The target, a bacterial DUF1905 domain-containing protein: MKLIEWEVSEDSYQEQIIIPKEIRDLAGEEGISTEVKQKTAVEILNLNTGESYSGRLAITGTNQLYLPVEIQKMLKGSGQIRIRLL

The starting binder, a 120-residue nanobody numbered sequentially along its chain: DVQLVESGGGLVQPGGSLRLSCAASGDVSRINDMGWYRQAPGKQRELVATITKGDITNYADSVKGRFTISRDNAKNTVYLQMNSLRPEDTAVYYCNAAVRRSSFESDEYWGQGTLVTVSS

Predicted complex (target, then binder):
Amino acid sequence: MKLIEWEVSEDSYQEQIIIPKEIRDLAGEEGISTEVKQKTAVEILNLNTGESYSGRLAITGTNQLYLPVEIQKMLKGSGQIRIRLL
Amino acid sequence: DVQLVESGGGLVQPGGSLRLSCAASGDVSRINDMGWYRQAPGKQRELVATITKGDITNYADSVKGRFTISRDNAKNTVYLQMNSLRPEDTAVYYCNAAVRRSSFESDEYWGQGTLVTVSS
């Protein structure tokens, strides 16, 4: 079974993370919506701490995942995360 | 392709311990994550524990402090040490692996499952 996922490495995470075009294209092939004002199911894993989130996040702006403050706190500090579309 | 074979399931009394093993074979060089999921009768399959190639672990809340995931890279094997077992831990336990295909895709593989029964 195919897993659609990518890694992000940032010094800090703010309200939004860009969804790469390649991810949007793969999502479209699998029938997963990444359209603005839709929600998409994701799993986010902090690759430094093992903390994770699973749920639905809004797509805002131009192809960006909206990160509520509780998710930003899970990701605070420099680090790598993995985002997987569910 | 990757093959996963679980072992170590069985019948155990409440409070007992079991150790599950999952041996990976085939094209194992690109395995990024391995983990354990379980499915009890009439329930959806749920995450138990995962371990990344960088040894980052993640546990379901219901098993924290009781279960430990570990691996032996030389054997391409992941283990689940289950202590303080409870009747609600009764399930078929499945090994899972995510094998990296690209920066944006992985292939997911599952084992056949091993039954754990916790009962007096």
């Amino acid at each position: 079974m195919k897993l659609i996922e990518w890694e992000v490495s940032e010094d800090s995470y703010q309200e939004q993370i860009i969804i790469p075009k390649e991810i949007r294209d793969l999502a479209g092939e699998e029938g997963i919506s990444t359209e603005v004002k839709q929600k998409t199911a994701v799993e986010i894993l902090n690759l430094n701490t093992g903390e994770s989130y699973s749920g639905r996040l809004a797509i805002t702006g131009t192809n960006q995942l909206y990160l509520p403050v509780e998710i930003q706190k899970m990701l605070k500090g420099s680090g790598q995360i993995r985002i997987r579309l569910l | 392709d990757v093959q996963l074979v679980e072992s170590g399931g069985g019948l155990v009394q409440p409070g007992g311990s079991l150790r599950l093993s999952c041996a990976a074979s085939g094209d194992v060089s690109r395995i990024n994550d391995m983990g354990w999921y379980r499915q009890a009768p009439g329930k959806q399959r749920e995450l138990v524990a995962t371990i990344t190639k960088g040894d980052i672990t993640n546990y379901a809340d219901s098993v924290k402090g009781r279960f430990t995931i570990s691996r032996d890279n030389a054997k391409n094997t992941v283990y689940l040490q289950m202590n303080s077992l409870r009747p609600e831990d009764t399930a078929v336990y499945y090994c899972n692996a995510a094998v990296r295909r690209s920066s944006f895709e992985s292939d997911e593989y599952w084992g056949q499952g091993t039954l754990v029964t916790v009962s007096s």

The site centred on the target's N-terminal strand. The binder's CDR3 ran alongside it, with Phe104, Ser106 and Glu108 making backbone hydrogen bonds to target Glu5, Leu3 and Met1. Phe104 also reached target Trp6 and a helix bearing Glu22 and Ile23. In CDR1, Asp33 paired with target Arg82 and Arg84, while CDR2 met the target around Leu47 and Ser52.

All structures and binding effects here were predicted by a model, and none was measured. Each mutant was made from, and compared with, the best design so far, called the template.

## Mutant 1

Benchmarked against the starting template, T52Q+A98P+R100E+F104I ranked far lower for predicted binding. No reliable complex was obtained, so only the old contacts offered clues. Binder Arg100 had formed a salt bridge with target Glu5, which a glutamate would probably repel. Ile104 also lacked the ring that had rested against target Trp6 and the helix.

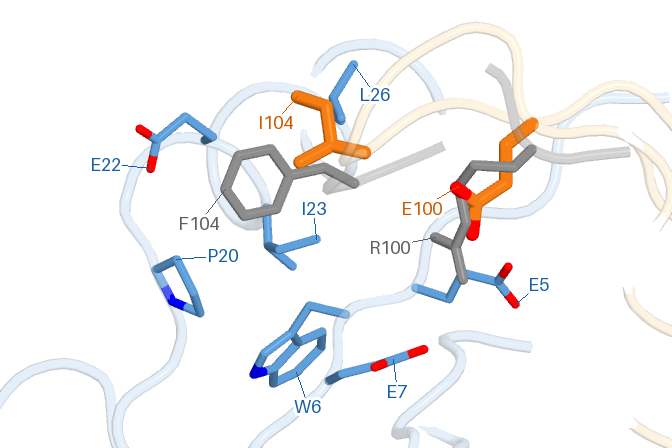
F104I and R100E on the template's pose near target Glu5, Trp6 and Ile23, with old side chains gray, new ones orange and target residues blue. Here and below, any dashes link polar atoms that lie close in one sampled model; the description keeps to bonds found in a majority of the models.

## Mutant 2

The change was D33W+S103K, and the predicted hold on the target was far looser. The model could not place this binder with confidence. Ser103 had only grazed the target, whereas Asp33 had formed salt bridges with target Arg82 and Arg84. Replacing that small acid with a bulky neutral ring seemed the likelier cause.

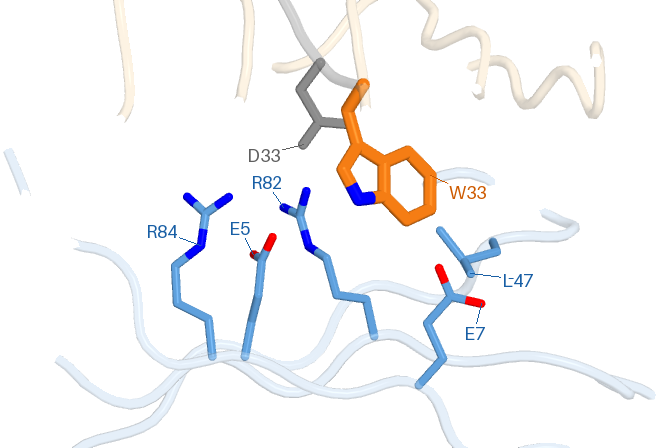
D33W beside target Glu5, Arg82 and Arg84.

## Mutant 3

With T57D+S106D, the binder was predicted to hold the target much less firmly. Its position became uncertain. Binder Ser106 had lain against target Leu3 and hydrogen-bonded to Glu5, so aspartate plausibly put a negative charge between a hydrophobic side chain and another acid. Thr57 had made only glancing contact with target Gly50.

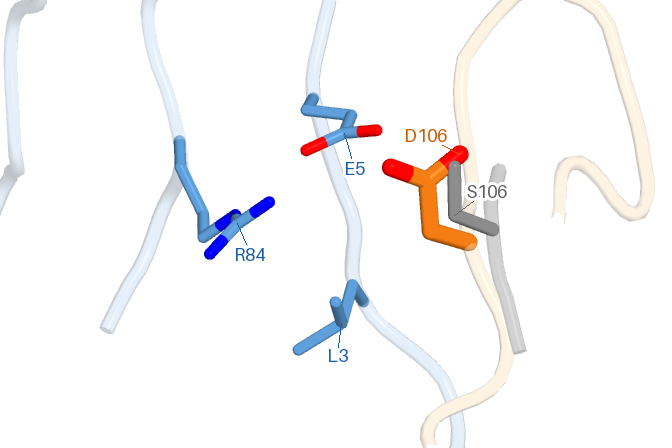
S106D overlaid on the template's pose, with target Leu3, Glu5 and Arg84.

## Mutant 4

In computed binding, D33Y+T52L+S103H+S106I was severely impaired. No dependable structure emerged. Tyr33 removed the charge that had paired with the target's arginines, and Ile106 lacked the hydroxyl that had suited target Glu5. Binder Thr52 and Ser103 had been marginal contacts, although larger replacements could have caused crowding.

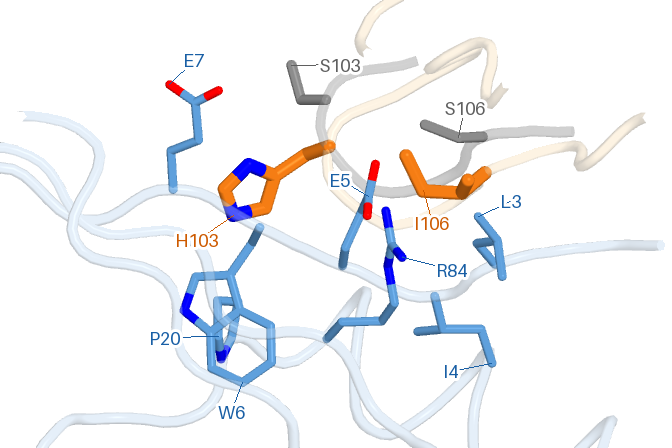
S106I and S103H on the template's pose, along target Leu3 to Glu7.

## Mutant 5

Set against the template, S103R+F104Y ranked about equally for predicted binding, and was not kept. Binder Arg103 only brushed target Glu5. Tyr104 preserved the backbone bond to Glu5 and the packing against target Trp6, Glu22 and Ile23, though not Pro20. This patch apparently accepted either aromatic ring.

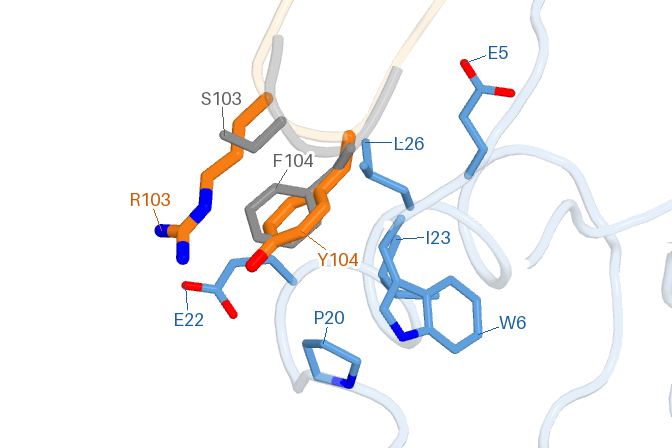
F104Y and S103R near target Glu5, Trp6, Glu22 and Ile23.

## Mutant 6

The substitutions were G54D+I56V+Y59W+S106L, and the modelled hold was tighter. This mutant became the template.

Binder Leu106 kept the backbone bond to target Leu3 and packed against both Leu3 and Glu5, giving up serine's hydrogen bond to the latter. Nearby, Phe104 exchanged target Pro20 for Leu26. In CDR2, Val56 kept contact with target Leu47 but lost Asn48, while Asp54 and Trp59 found no consistent partner. Added hydrophobic surface along the strand was a reasonable explanation, although no substitution was isolated.

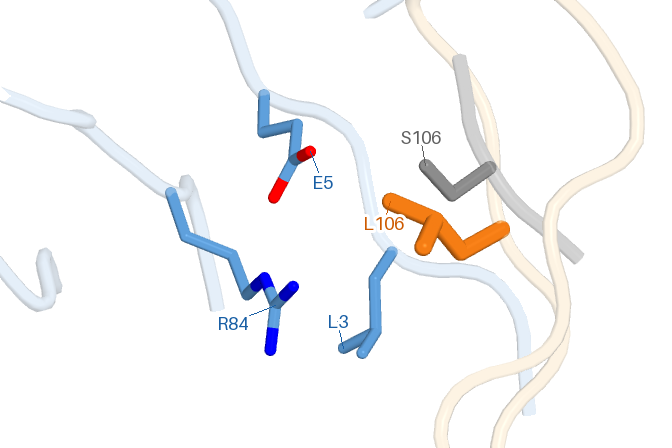
S106L with target Leu3, Glu5 and Arg84.

## Mutant 7

With T57I+A98G+R101P+E108L, the binder was expected to hold the target far less firmly. The model found no convincing arrangement. Binder Thr57 and Ala98 had scarcely reached the target, Arg101 had lain against the like-charged target Lys2, and Glu108 had contacted Met1 and Leu3. Flexible glycine and restrictive proline may have distorted CDR3 enough to outweigh any relief of repulsion.

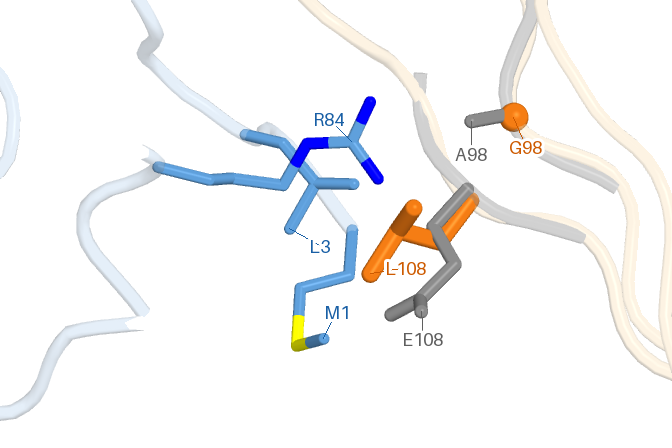
E108L and A98G placed on the template's pose, near target Met1, Leu3 and Arg84.

## Mutant 8

Predicted binding was impaired in V56I+N58F+F104Y+L106V. The shorter Val106 kept target Leu3 but lost Glu5, and Ile56 only skimmed target Leu47. Phe58 traded a hydrogen bond to target Ser52 for wider packing, while Tyr104 preserved the old ring's contacts. Binder Tyr37 and Trp59 gained hydrogen bonds to target Glu43 and Gly50, so the contacts gave a mixed picture that did not clearly explain the decline.

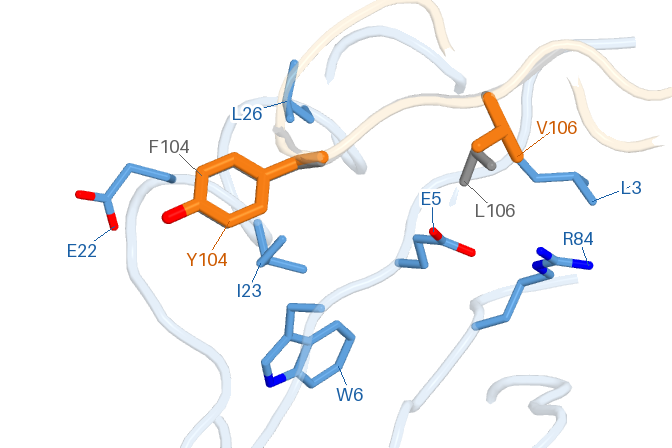
F104Y and L106V beside target Leu3, Glu5, Trp6 and Ile23.

## Mutant 9

Compared with the template, D33S+T52F+F104Y+E105L ranked higher for predicted binding. All four substitutions were carried forward.

Where binder Thr52 had hardly made contact, Phe52 covered target Leu45, Arg82 and Arg84. Arginine's long stem and flat tip both make good surfaces for a ring. Ser33 gave up the salt bridges but hydrogen-bonded to Arg84, so an acid was not essential there. Tyr104 added a hydrogen bond to target Glu22, and Leu105 replaced a salt bridge to target Lys2 with packing against Lys2 and Glu30.

Elsewhere, binder Asn32 and Tyr37 gained hydrogen bonds to target Glu5 and Glu43, while Val56, Asn58 and Leu106 lost contacts. The new packing may have outweighed these losses.

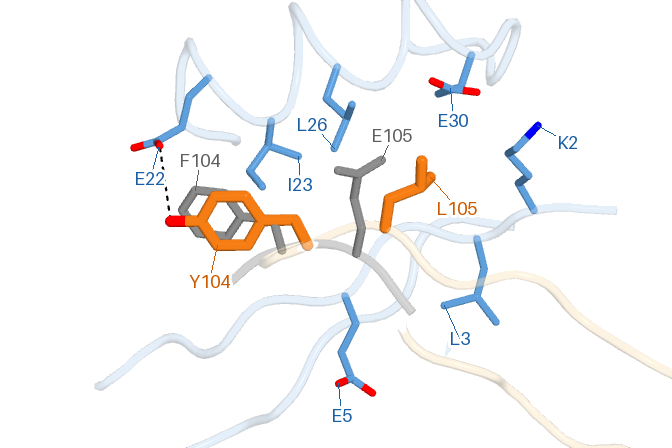
F104Y and E105L among target Lys2, Glu22, Ile23 and Glu30.

## Mutant 10

The change T50A+F52L made the computed hold much looser. Leu52 still met target Leu45 but neither arginine, and Ala50 lost threonine's faint contact with Arg84. A salt bridge that binder Asp54 had by then formed with target Arg82 also disappeared, as did binder Leu47's contact with target Glu43. This suggested that the broad ring at 52 supported the surrounding interface, though T50A could have contributed.

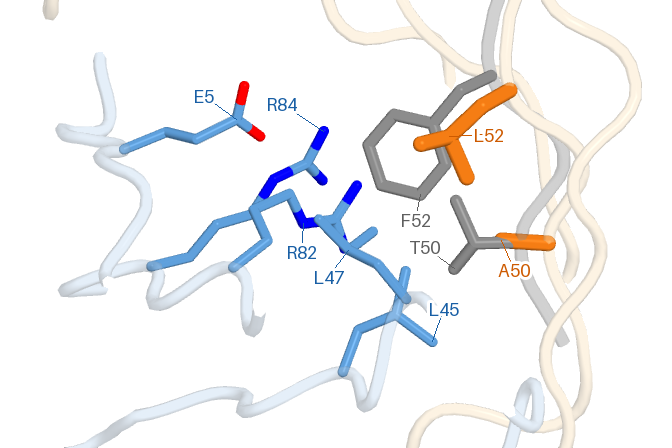
F52L and T50A facing target Leu45, Arg82 and Arg84.

## Mutant 11

With R101K+Y104R+L105Y+L106G, the modelled binder held the target far less firmly. No trustworthy complex resulted. Arg104 replaced the ring lying against target Trp6 and Ile23, and Gly106 removed the side chain covering target Leu3, probably weakening the strand pairing. Tyr105 added bulk near target Lys2 and Glu30, whereas R101K was a conservative exchange at the periphery.

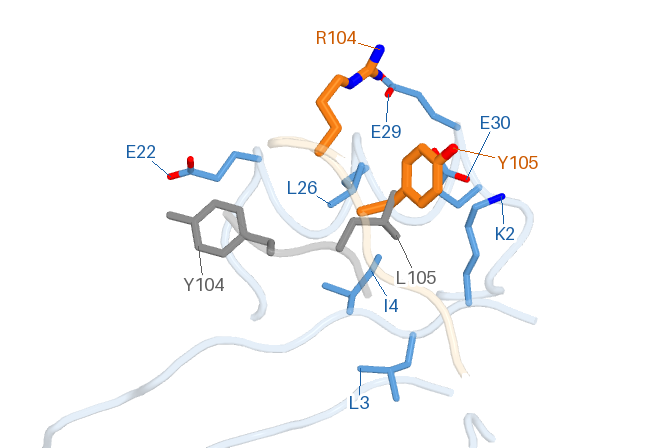
Y104R and L105Y on the template's pose, near target Lys2, Glu22, Leu26 and Glu30.

## Mutant 12

As for predicted binding, W59P+Y104G+L105A+L106I was greatly impaired. Its placement was unresolved. In the template, binder Trp59 had come to lie against target Thr49 and Gly50, with backbone bonds to Gly50 and Ser52. Proline has no backbone NH and could have disrupted that pairing. Meanwhile, Gly104 and Ala105 stripped away the side chains that had faced the target's helix.

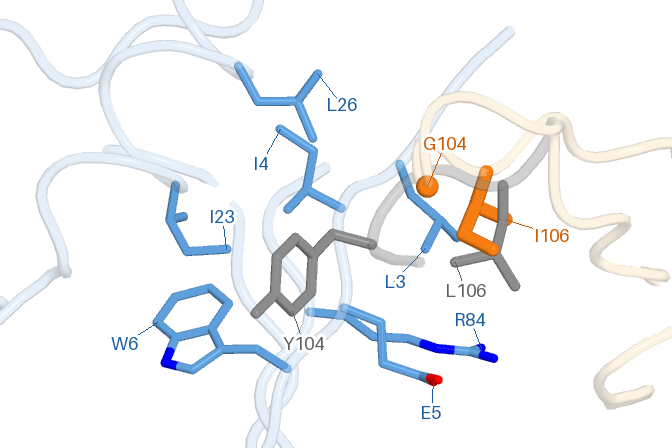
Y104G and L106I superimposed on the template's pose, with target Leu3, Glu5, Trp6 and Ile23.

## Mutant 13

Benchmarked against the template, F52W+L105F ranked far lower for computed binding. Yet Trp52 kept phenylalanine's partners and added a hydrogen bond to target Glu5, while Phe105 left Lys2 and spread over target Ile4, Leu26, Ala27, Glu30 and Ile32. Binder Tyr37 and Leu47 stopped packing against target Glu43, and Asn58 against target Leu45. The larger rings may have shifted the binder, but the contacts did not explain so large a drop.

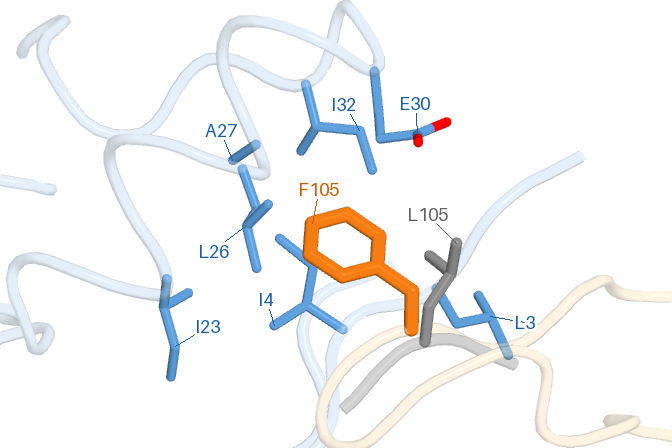
L105F among target Ile4, Leu26, Ala27, Glu30 and Ile32.

## Mutant 14

The substitutions were N32W+S103R, and the predicted hold was tighter. Both entered the template. Binder Trp32 hydrogen-bonded to target Glu5, as asparagine had, and also leaned against Arg82. An indole can do both because it carries an NH donor on a broad ring. Arg103, like serine, remained at the fringe of Glu5, making Trp32 the likelier, though unproven, contributor.

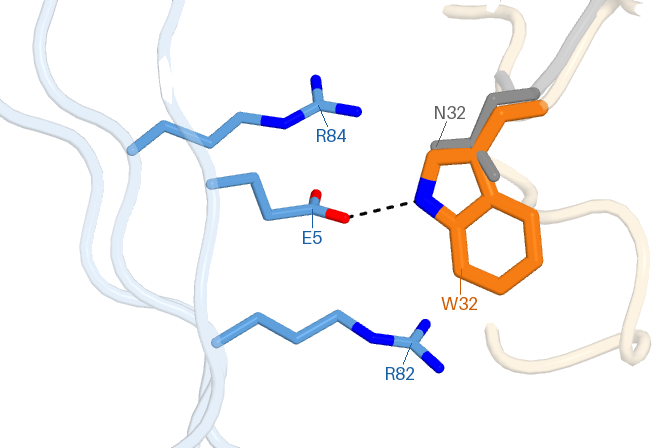
N32W beside target Glu5, Arg82 and Arg84.

## Mutant 15

With D54W+N58F+A98L+Y104E, the binder was predicted to grip the target much less firmly. It could not be positioned reliably. Trp54 removed the charge paired with target Arg82, and Phe58 lacked the amide that had bonded to the backbone of target Asn46, Gly50 and Glu51. Glu104 probably brought an acid close to target Glu22, while Leu98 enlarged a residue that had made little contact.

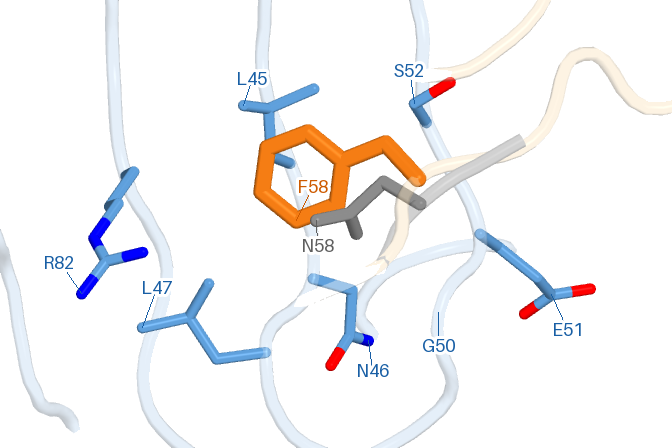
N58F on the template's pose, near target Leu45, Asn46, Gly50 and Glu51.

## Mutant 16

Modelled binding was severely impaired in N58K+W59Y+Y104G+L105I. The bound structure was again uncertain. Gly104 removed the ring against target Trp6 and the helix, and lysine was unlikely to reproduce binder Asn58's bonds to the target backbone. The milder exchanges at 59 and 105 could not be judged separately.

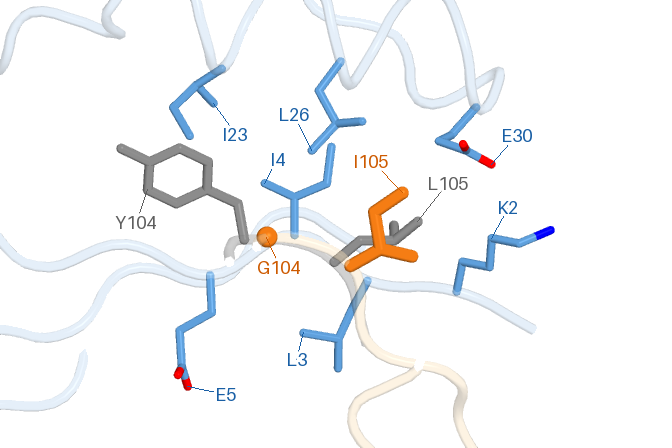
Y104G and L105I overlaid on the template's pose, with target Lys2, Glu5, Ile23 and Glu30.

## The resulting design

Mutant 14 was the best overall, ranking far above the start for predicted binding, with a confidently modelled interface. It carried N32W+D33S+T52F+G54D+I56V+Y59W+S103R+F104Y+E105L+S106L.

Its sequence: DVQLVESGGGLVQPGGSLRLSCAASGDVSRIWSMGWYRQAPGKQRELVATIFKDDVTNWADSVKGRFTISRDNAKNTVYLQMNSLRPEDTAVYYCNAAVRRSRYLLDEYWGQGTLVTVSS

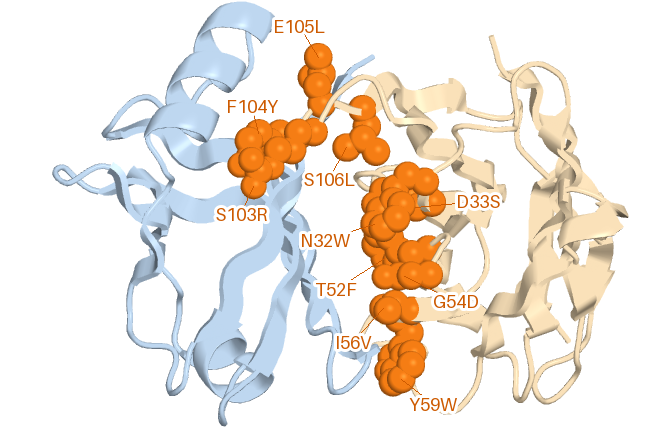
The final complex, with the target pale blue, the binder pale orange and side chains differing from the start as orange spheres.

## What the predictions favored

Along the target's N-terminal strand, the predictions favored backbone pairing through binder positions 104, 106 and 108. The preferred designs had phenylalanine or tyrosine at 104 against target Trp6 and the helix, leucine at 106 over target Leu3, and Arg100 opposite target Glu5. The best also had leucine at 105, against target Lys2 and Glu30.

Around target Arg82 and Arg84, they favored aromatic packing from Phe52 and Trp32, a small polar residue at 33 and an acid at 54. Binder Asn58 and Trp59 bonded to the target backbone around Gly50, while framework Tyr37 and Leu47 met target Glu43, and Lys64 paired with target Glu51.

They disfavored mutants with a nonaromatic residue at 104, a large ring at 33, leucine or tryptophan in place of Phe52, or a replacement for Asn58. The same held for aspartate, glycine or a beta-branched residue at 106, and for new prolines in the binding loops. Since every mutant combined substitutions, each of these preferences remained an inference.